# Substitutions in a helical minibinder against elongation factor 1-beta

The target is elongation factor 1-beta from a TACK group archaeon, possibly a single domain of the protein. The effects described here, structures and outcomes alike, are computed predictions and may not reflect real binding.

Target sequence: MKDLSVIIMGKMVIRYKIFPIDININLQTIYDEIKQKLAGLAEVGQFKTEPIAFGLSALILDIRVDDNVDIDSIESTIKESKNVSELEVIASTKV

Starting design: SSLSPESQEEFFEQALEQLFSEAKKTAGSSEDEEAVENLRTEFNREVEGARNEEDFRRVIRKFFRKLIRLARRVQRSLQ

The 79-residue binder meets the target with helices 1 and 3. On helix 1, F12, A15, L16 and L19 lie along target I23 and N24, and A23 rests on target F54. On helix 3, F64 covers target P20 through I23 and L56, while I68 lies against target F19 and L56. Binder L70, A71 and V74 gather around target F54.

Polar contacts also come from helix 3. Binder R61 forms a salt bridge with target D22, binder R65 and R69 with target E86, and binder R72 with target E86 and E88. Binder Q75 hydrogen-bonds to target K17, E50 and the backbone of P51.

Each candidate is built on the running best, initially this design, and substitutions always refer to the binder.

## L16E and L67Y

With L16E and L67Y, the binder is predicted to underperform the running best by a wide margin. Before the change, binder L16 lies against target I23, and binder L67 grazes target F54 and L56. The candidate has no reliable docked arrangement. A charge beside isoleucine or a bulky ring at position 67 could each be responsible, and both are discarded.

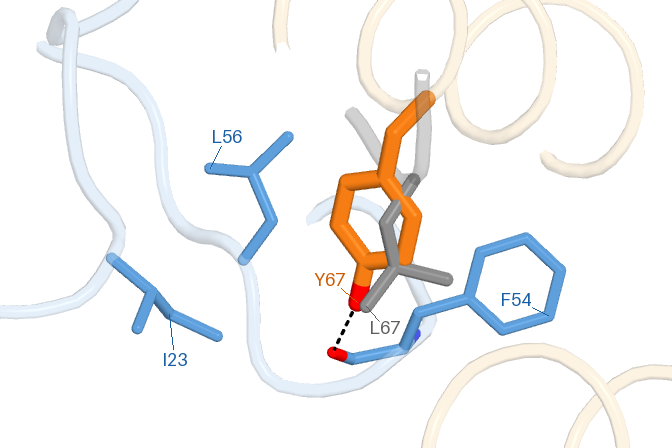
L67Y near target I23, F54 and L56, with the old side chain gray, the new one orange and target residues blue. Throughout, dashed lines are the polar contacts of just the one model drawn; the discussion ignores those that don't recur across predictions.

## R65K and I68L

R65K with I68L increases predicted affinity relative to the running best. On helix 3, K65 gives up the arginine's salt bridge to target E86 and only brushes target I21. L68 keeps target F19 but leaves L56. Elsewhere, binder L19 gains target F54 and binder A71 loses target I52. These exchanges do not clearly explain the gain, and neither substitution can be credited alone. Both are carried forward.

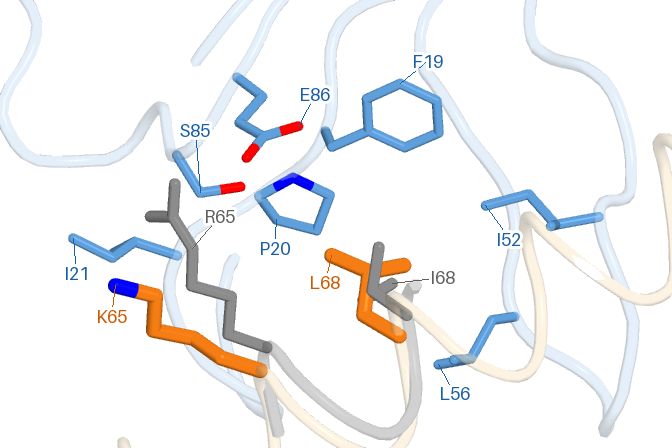
R65K and I68L among target F19, P20, I21, I52, L56, S85 and E86.

## E22D and L67A

Versus the running best, the E22D and L67A candidate is predicted to be the weaker binder. Binder E22 on helix 1 rests against target F54, but the shorter aspartate makes no lasting contact. A67 skims F54 as the leucine does, and binder L16 slips off target I23. Shortening these side chains may leave the aromatic ring less well covered. Neither is kept.

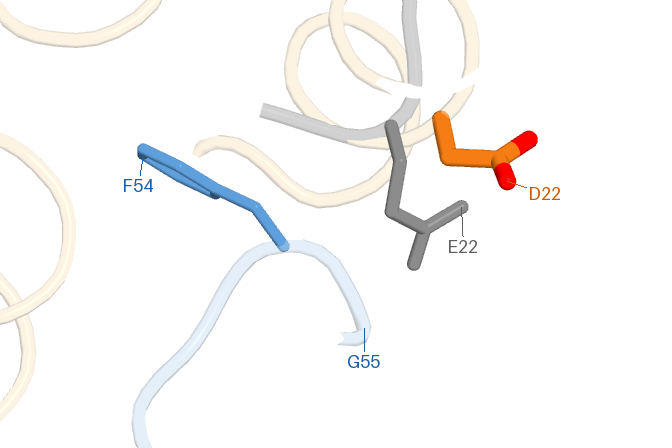
E22D beside target F54 and G55.

## R72F and Q75N

Should R72F and Q75N be adopted, the target is expected to be held much more weakly. Binder F72 lies against target K17, F19 and E88, but cannot form the arginine's salt bridges to E86 and E88. Binder N75 stays against target I52 and hydrogen-bonds to its backbone, abandoning K17, E50 and P51.

Binder V36 gains target F54 and A71 regains target I52, while on helix 1, A15 and L16 lose target I23 and L19 loses target F54. Lost charge pairing is a plausible cause, though the substitutions are not separated. Both are dropped.

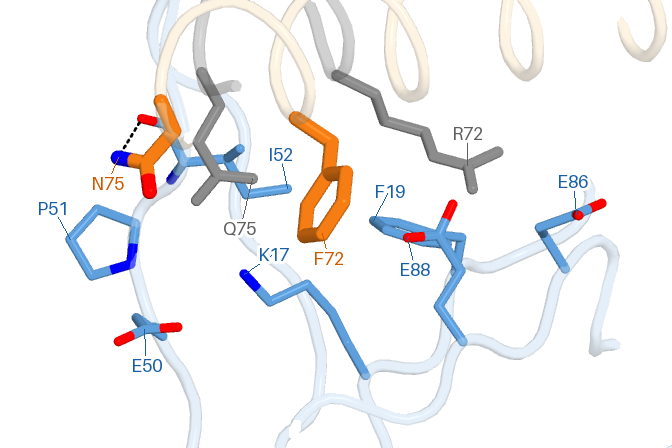
R72F and Q75N with target K17, F19, E50, P51, I52, E86 and E88.

## A23I

A23I on its own severely impairs predicted binding. The helix 1 alanine sits directly against target F54, and with isoleucine there the complex has no dependable pose. Both side chains are nonpolar, so the likely problem is size or branching where only a methyl group fits comfortably. The alanine stays.

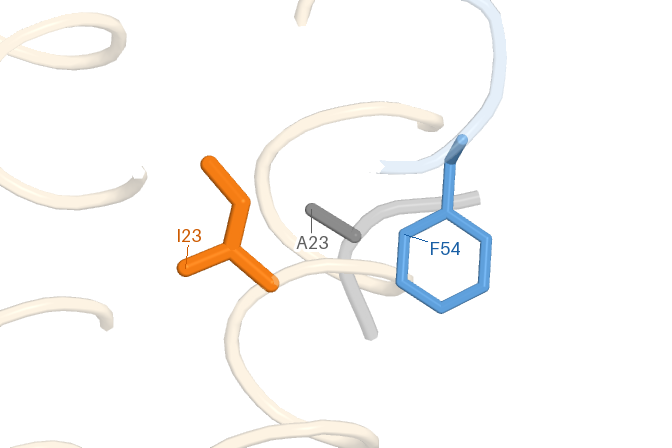
A23I next to target F54.

## L78R

Assessed alone, L78R is predicted to outperform the running best. The position is at the end of helix 3, and neither leucine nor arginine makes sustained contact with the target, so contacts do not explain the gain. Arginine may simply suit an exposed helix end better. L78R joins the running best.

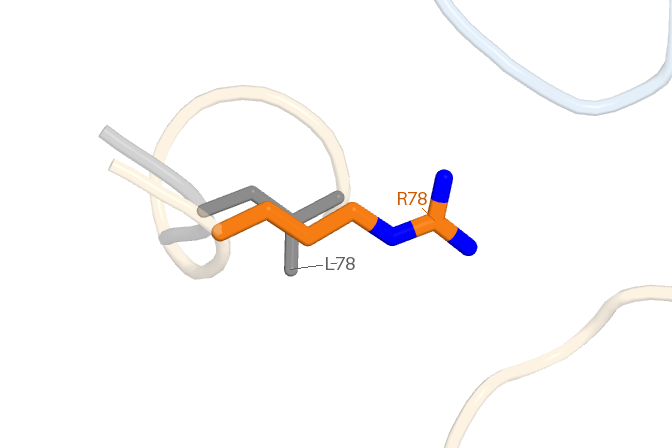
L78R, with no target residue close enough to be drawn.

## N38D

With N38D, computed affinity roughly matches the running best. This helix 2 position has no lasting target contact as either amide or acid, which probably explains why the added charge matters little. N38 is retained.

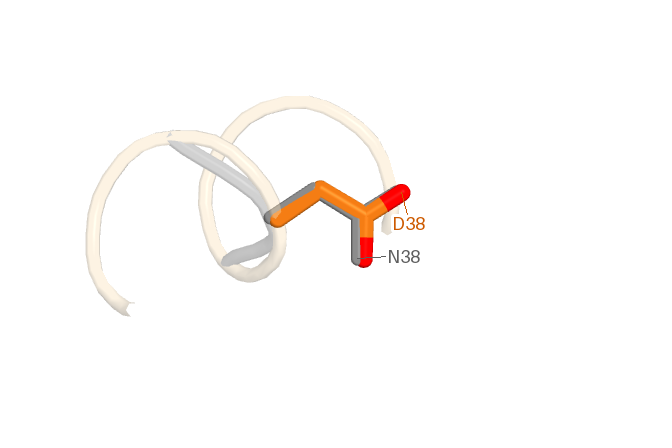
N38D, with no target residue near enough to show.

## A23Y and R61N

Against the running best, the candidate carrying A23Y and R61N is predicted to be a far weaker binder. It replaces the alanine facing target F54 and the helix 3 arginine lying along target I21 and D22, and no convincing complex emerges. As with isoleucine, tyrosine probably overfills binder position 23, although the shorter, uncharged N61 may also contribute. Neither is kept.

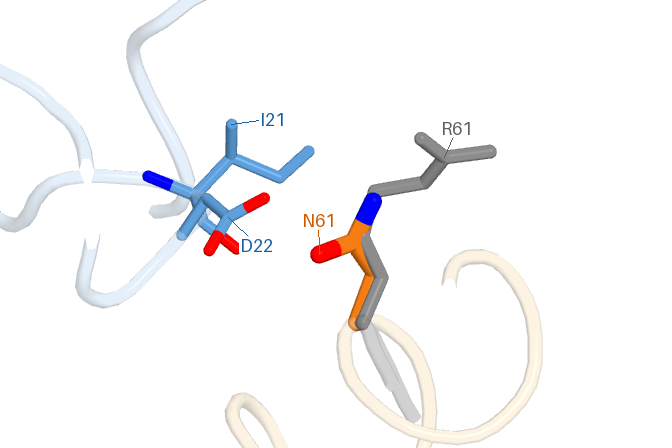
R61N beside target I21 and D22.

## A71Y

If A71Y is adopted, the modelled hold on the target becomes much weaker. Binder A71 on helix 3 nestles against target A53 and F54, whereas the tyrosine candidate cannot be placed with confidence. The helix seems to approach the target too closely here to admit a ring. A71 stays.

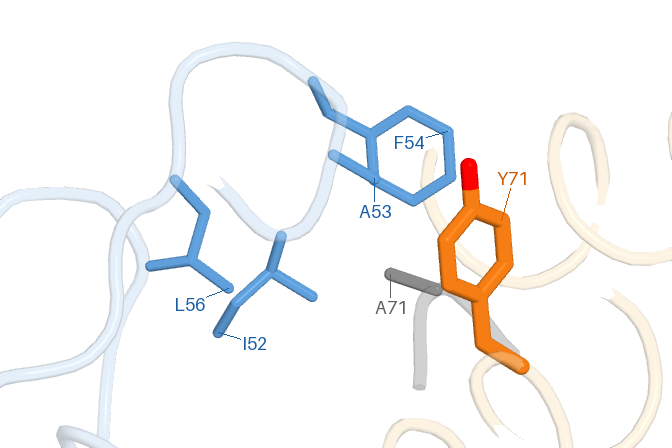
A71Y facing target I52, A53, F54 and L56.

## E10A

E10A does not appreciably move predicted binding. Neither side chain at this helix 1 position keeps a contact with the target, so the glutamate's charge appears dispensable. The running best is unchanged.

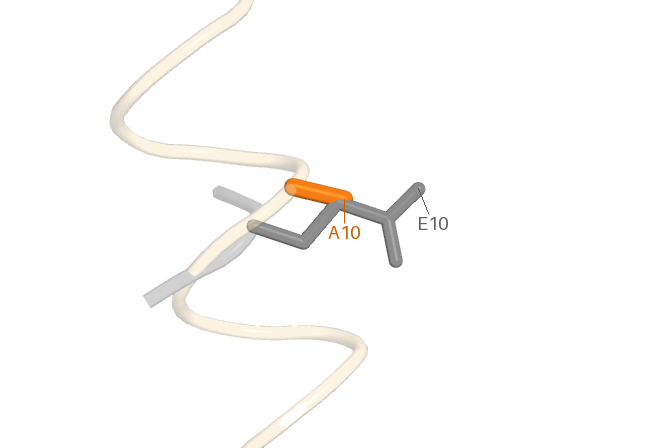
E10A, with no target residue within drawing range.

## L67V and A71D

The binder with L67V and A71D is computed to fall far short of the running best. Binder L67 only grazes target F54, while A71 fits against target A53 and F54; after substitution there is no trustworthy pose. Aspartate would bring both bulk and charge into a tight nonpolar contact, but a contribution from valine cannot be excluded. Both are discarded.

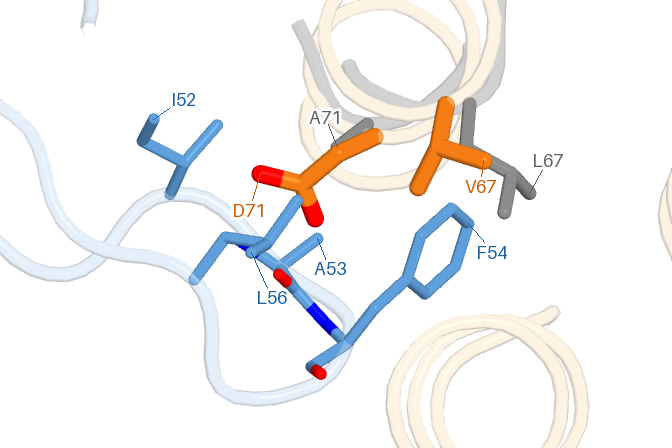
L67V and A71D laid onto the earlier design's pose, with target I52, A53, F54 and L56.

## L70I and A71V

L70I with A71V sharply decreases predicted affinity. Both original helix 3 residues touch target F54, with A71 also meeting target A53, and the candidate finds no well-defined binding mode. Even valine may be too large at position 71, consistent with the tyrosine and aspartate results. Both new residues also branch next to the backbone, which helices tend to disfavor, so L70I may share the cost. Neither is kept.

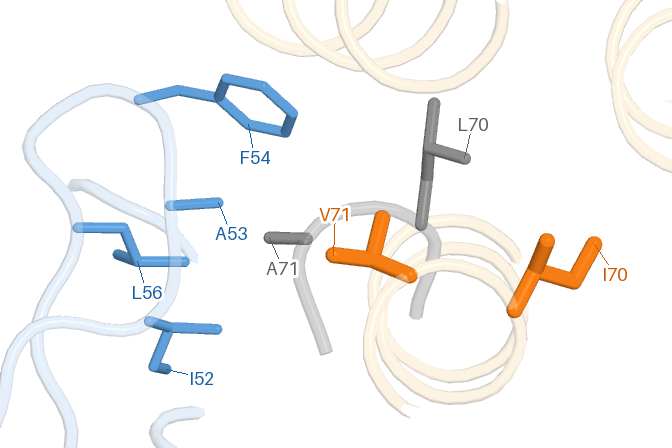
L70I and A71V around target I52, A53, F54 and L56.

## F12L

Compared with the running best, the F12L candidate is predicted to be about an equally good binder. At this stage binder F12 on helix 1 touches target I23, and leucine touches neighboring N24 instead. An aromatic ring seems unnecessary along this part of the target loop. F12 remains.

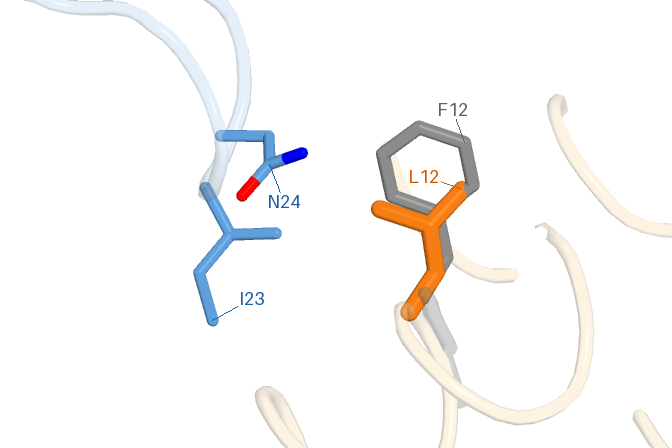
F12L alongside target I23 and N24.

## R57Y and Q75L

Should R57Y and Q75L be adopted, the predicted grip on the target is far weaker. On helix 3, R57 makes slight contact with target D22, while Q75 rests on target I52 and hydrogen-bonds to K17, E50 and the P51 backbone. The candidate has no reliable pose. Leucine may crowd those polar groups, or tyrosine may suit the acidic loop poorly. Both are dropped.

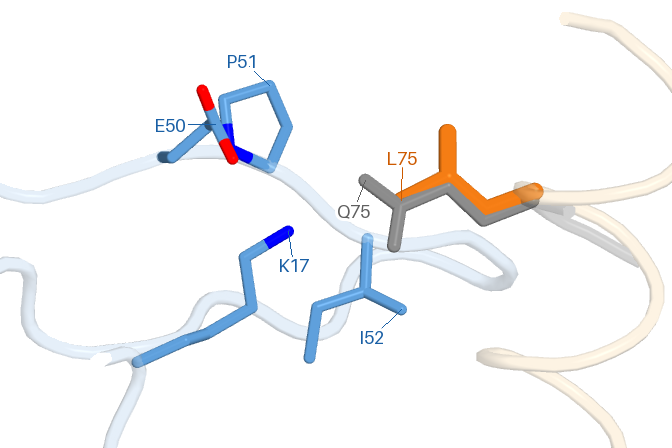
Q75L near target K17, E50, P51 and I52.

## Q75A

Q75A leaves predicted binding about where it is. Alanine retains contact with target I52 but loses all the glutamine's hydrogen bonds, and binder V74 comes away from target A53. Those bonds therefore appear to add little net benefit, perhaps because water can satisfy the same groups. Their loss alone is unlikely to explain the Q75N and Q75L candidates, which point instead to the new side chains or the accompanying substitutions. Q75 is retained.

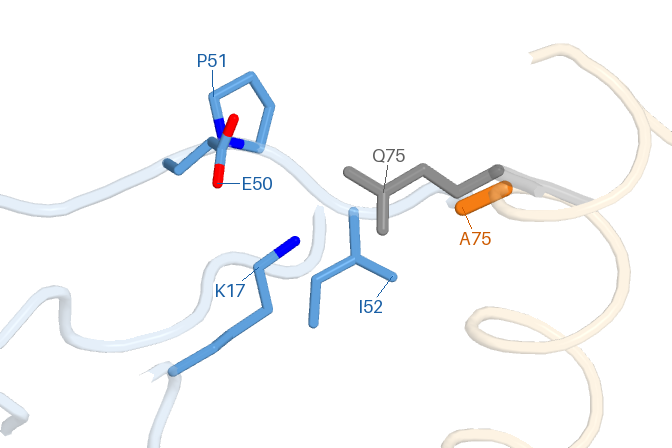
Q75A with target K17, E50, P51 and I52.

## L68T

Assessed alone, L68T is expected to perform much like the running best. Threonine keeps the leucine's contact with target F19, while binder K65 shifts from target I21 to E86. Isoleucine, leucine and threonine all reach F19, suggesting some latitude in size and polarity at this helix 3 position. L68 stays.

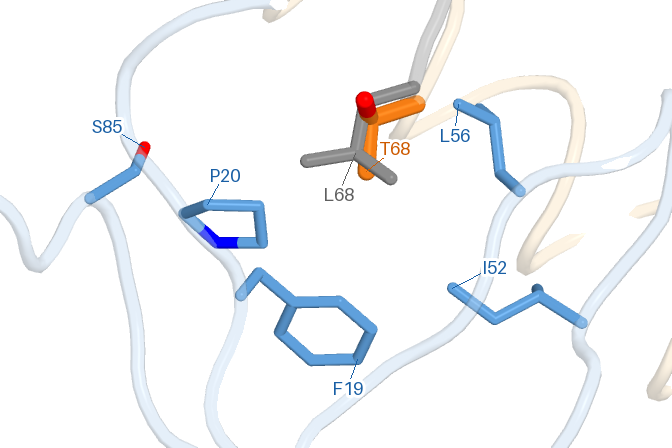
L68T among target F19, P20, I52, L56 and S85.

## A15K and L16M

A15K with L16M raises predicted affinity above the running best. On helix 1, K15 touches target I23 as the alanine does, and M16 rests against it where the leucine now only grazes. Binder F11 gains target N24, while binder L19 loses target F54. Flexible methionine and the hydrocarbon stem of lysine may wrap the isoleucine better, though their contributions cannot be separated. Both are carried forward.

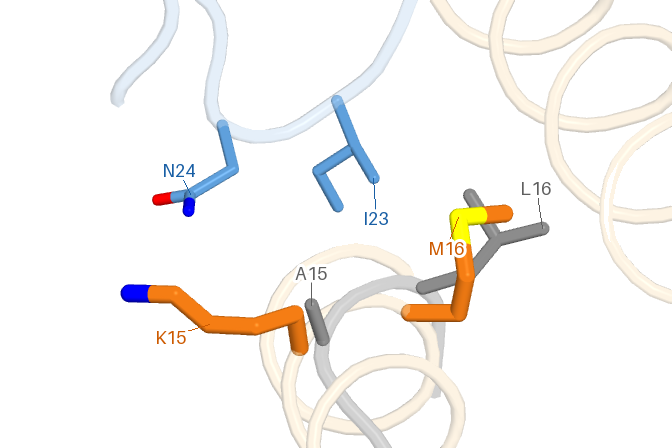
A15K and L16M beside target I23 and N24.

## The resulting design

The overall best carries A15K, L16M, R65K, I68L and L78R. It is predicted to bind far better than the starting design, with a confidently modelled interface.

Final sequence: SSLSPESQEEFFEQKMEQLFSEAKKTAGSSEDEEAVENLRTEFNREVEGARNEEDFRRVIRKFFKKLLRLARRVQRSRQ

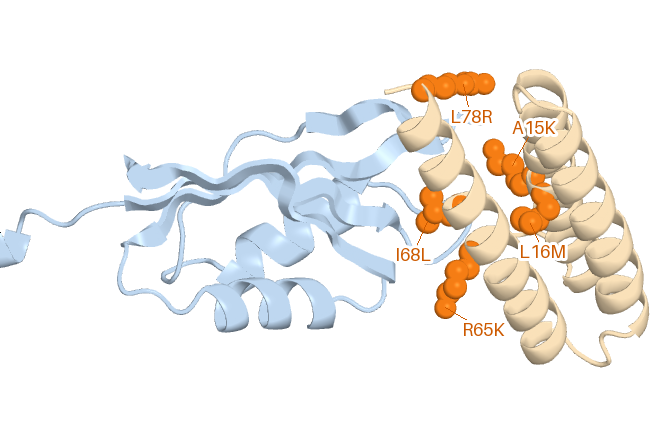
The whole final complex, with the target pale blue, the binder pale orange and side chains that differ from the start as orange spheres.

## What this target wants from a binder

The predictions favor a close fit around target A53 and F54. Binder A23 and A71 are best kept small, while L70, V74 and the stem of E22 complete the surface against F54. Keeping L67 is prudent, though it is only ever changed alongside another residue.

Around target I23, the predictions favor hydrocarbon contact from binder positions 12, 15, 16 and 19. Phenylalanine or leucine serves at 12, and K15 with M16 is the preferred pair. Binder F64 spans target P20 through I23 and L56, but is never varied. Against target F19, binder position 68 accepts leucine or threonine.

The favored design also meets the target's acidic residues with arginine: R72 pairs with target E86 and E88, and R57 with target D22, although neither is tested alone. Some polar contacts appear optional, including the hydrogen bonds of Q75 and the original salt bridge from position 65. Away from the interface, arginine is favored over leucine at 78.

The predictions argue most clearly against enlarging binder positions 23 and 71. More tentatively, since the evidence comes from paired substitutions, they discourage acids at 16 or 71, shortening E22 and removing the positive charge at 72.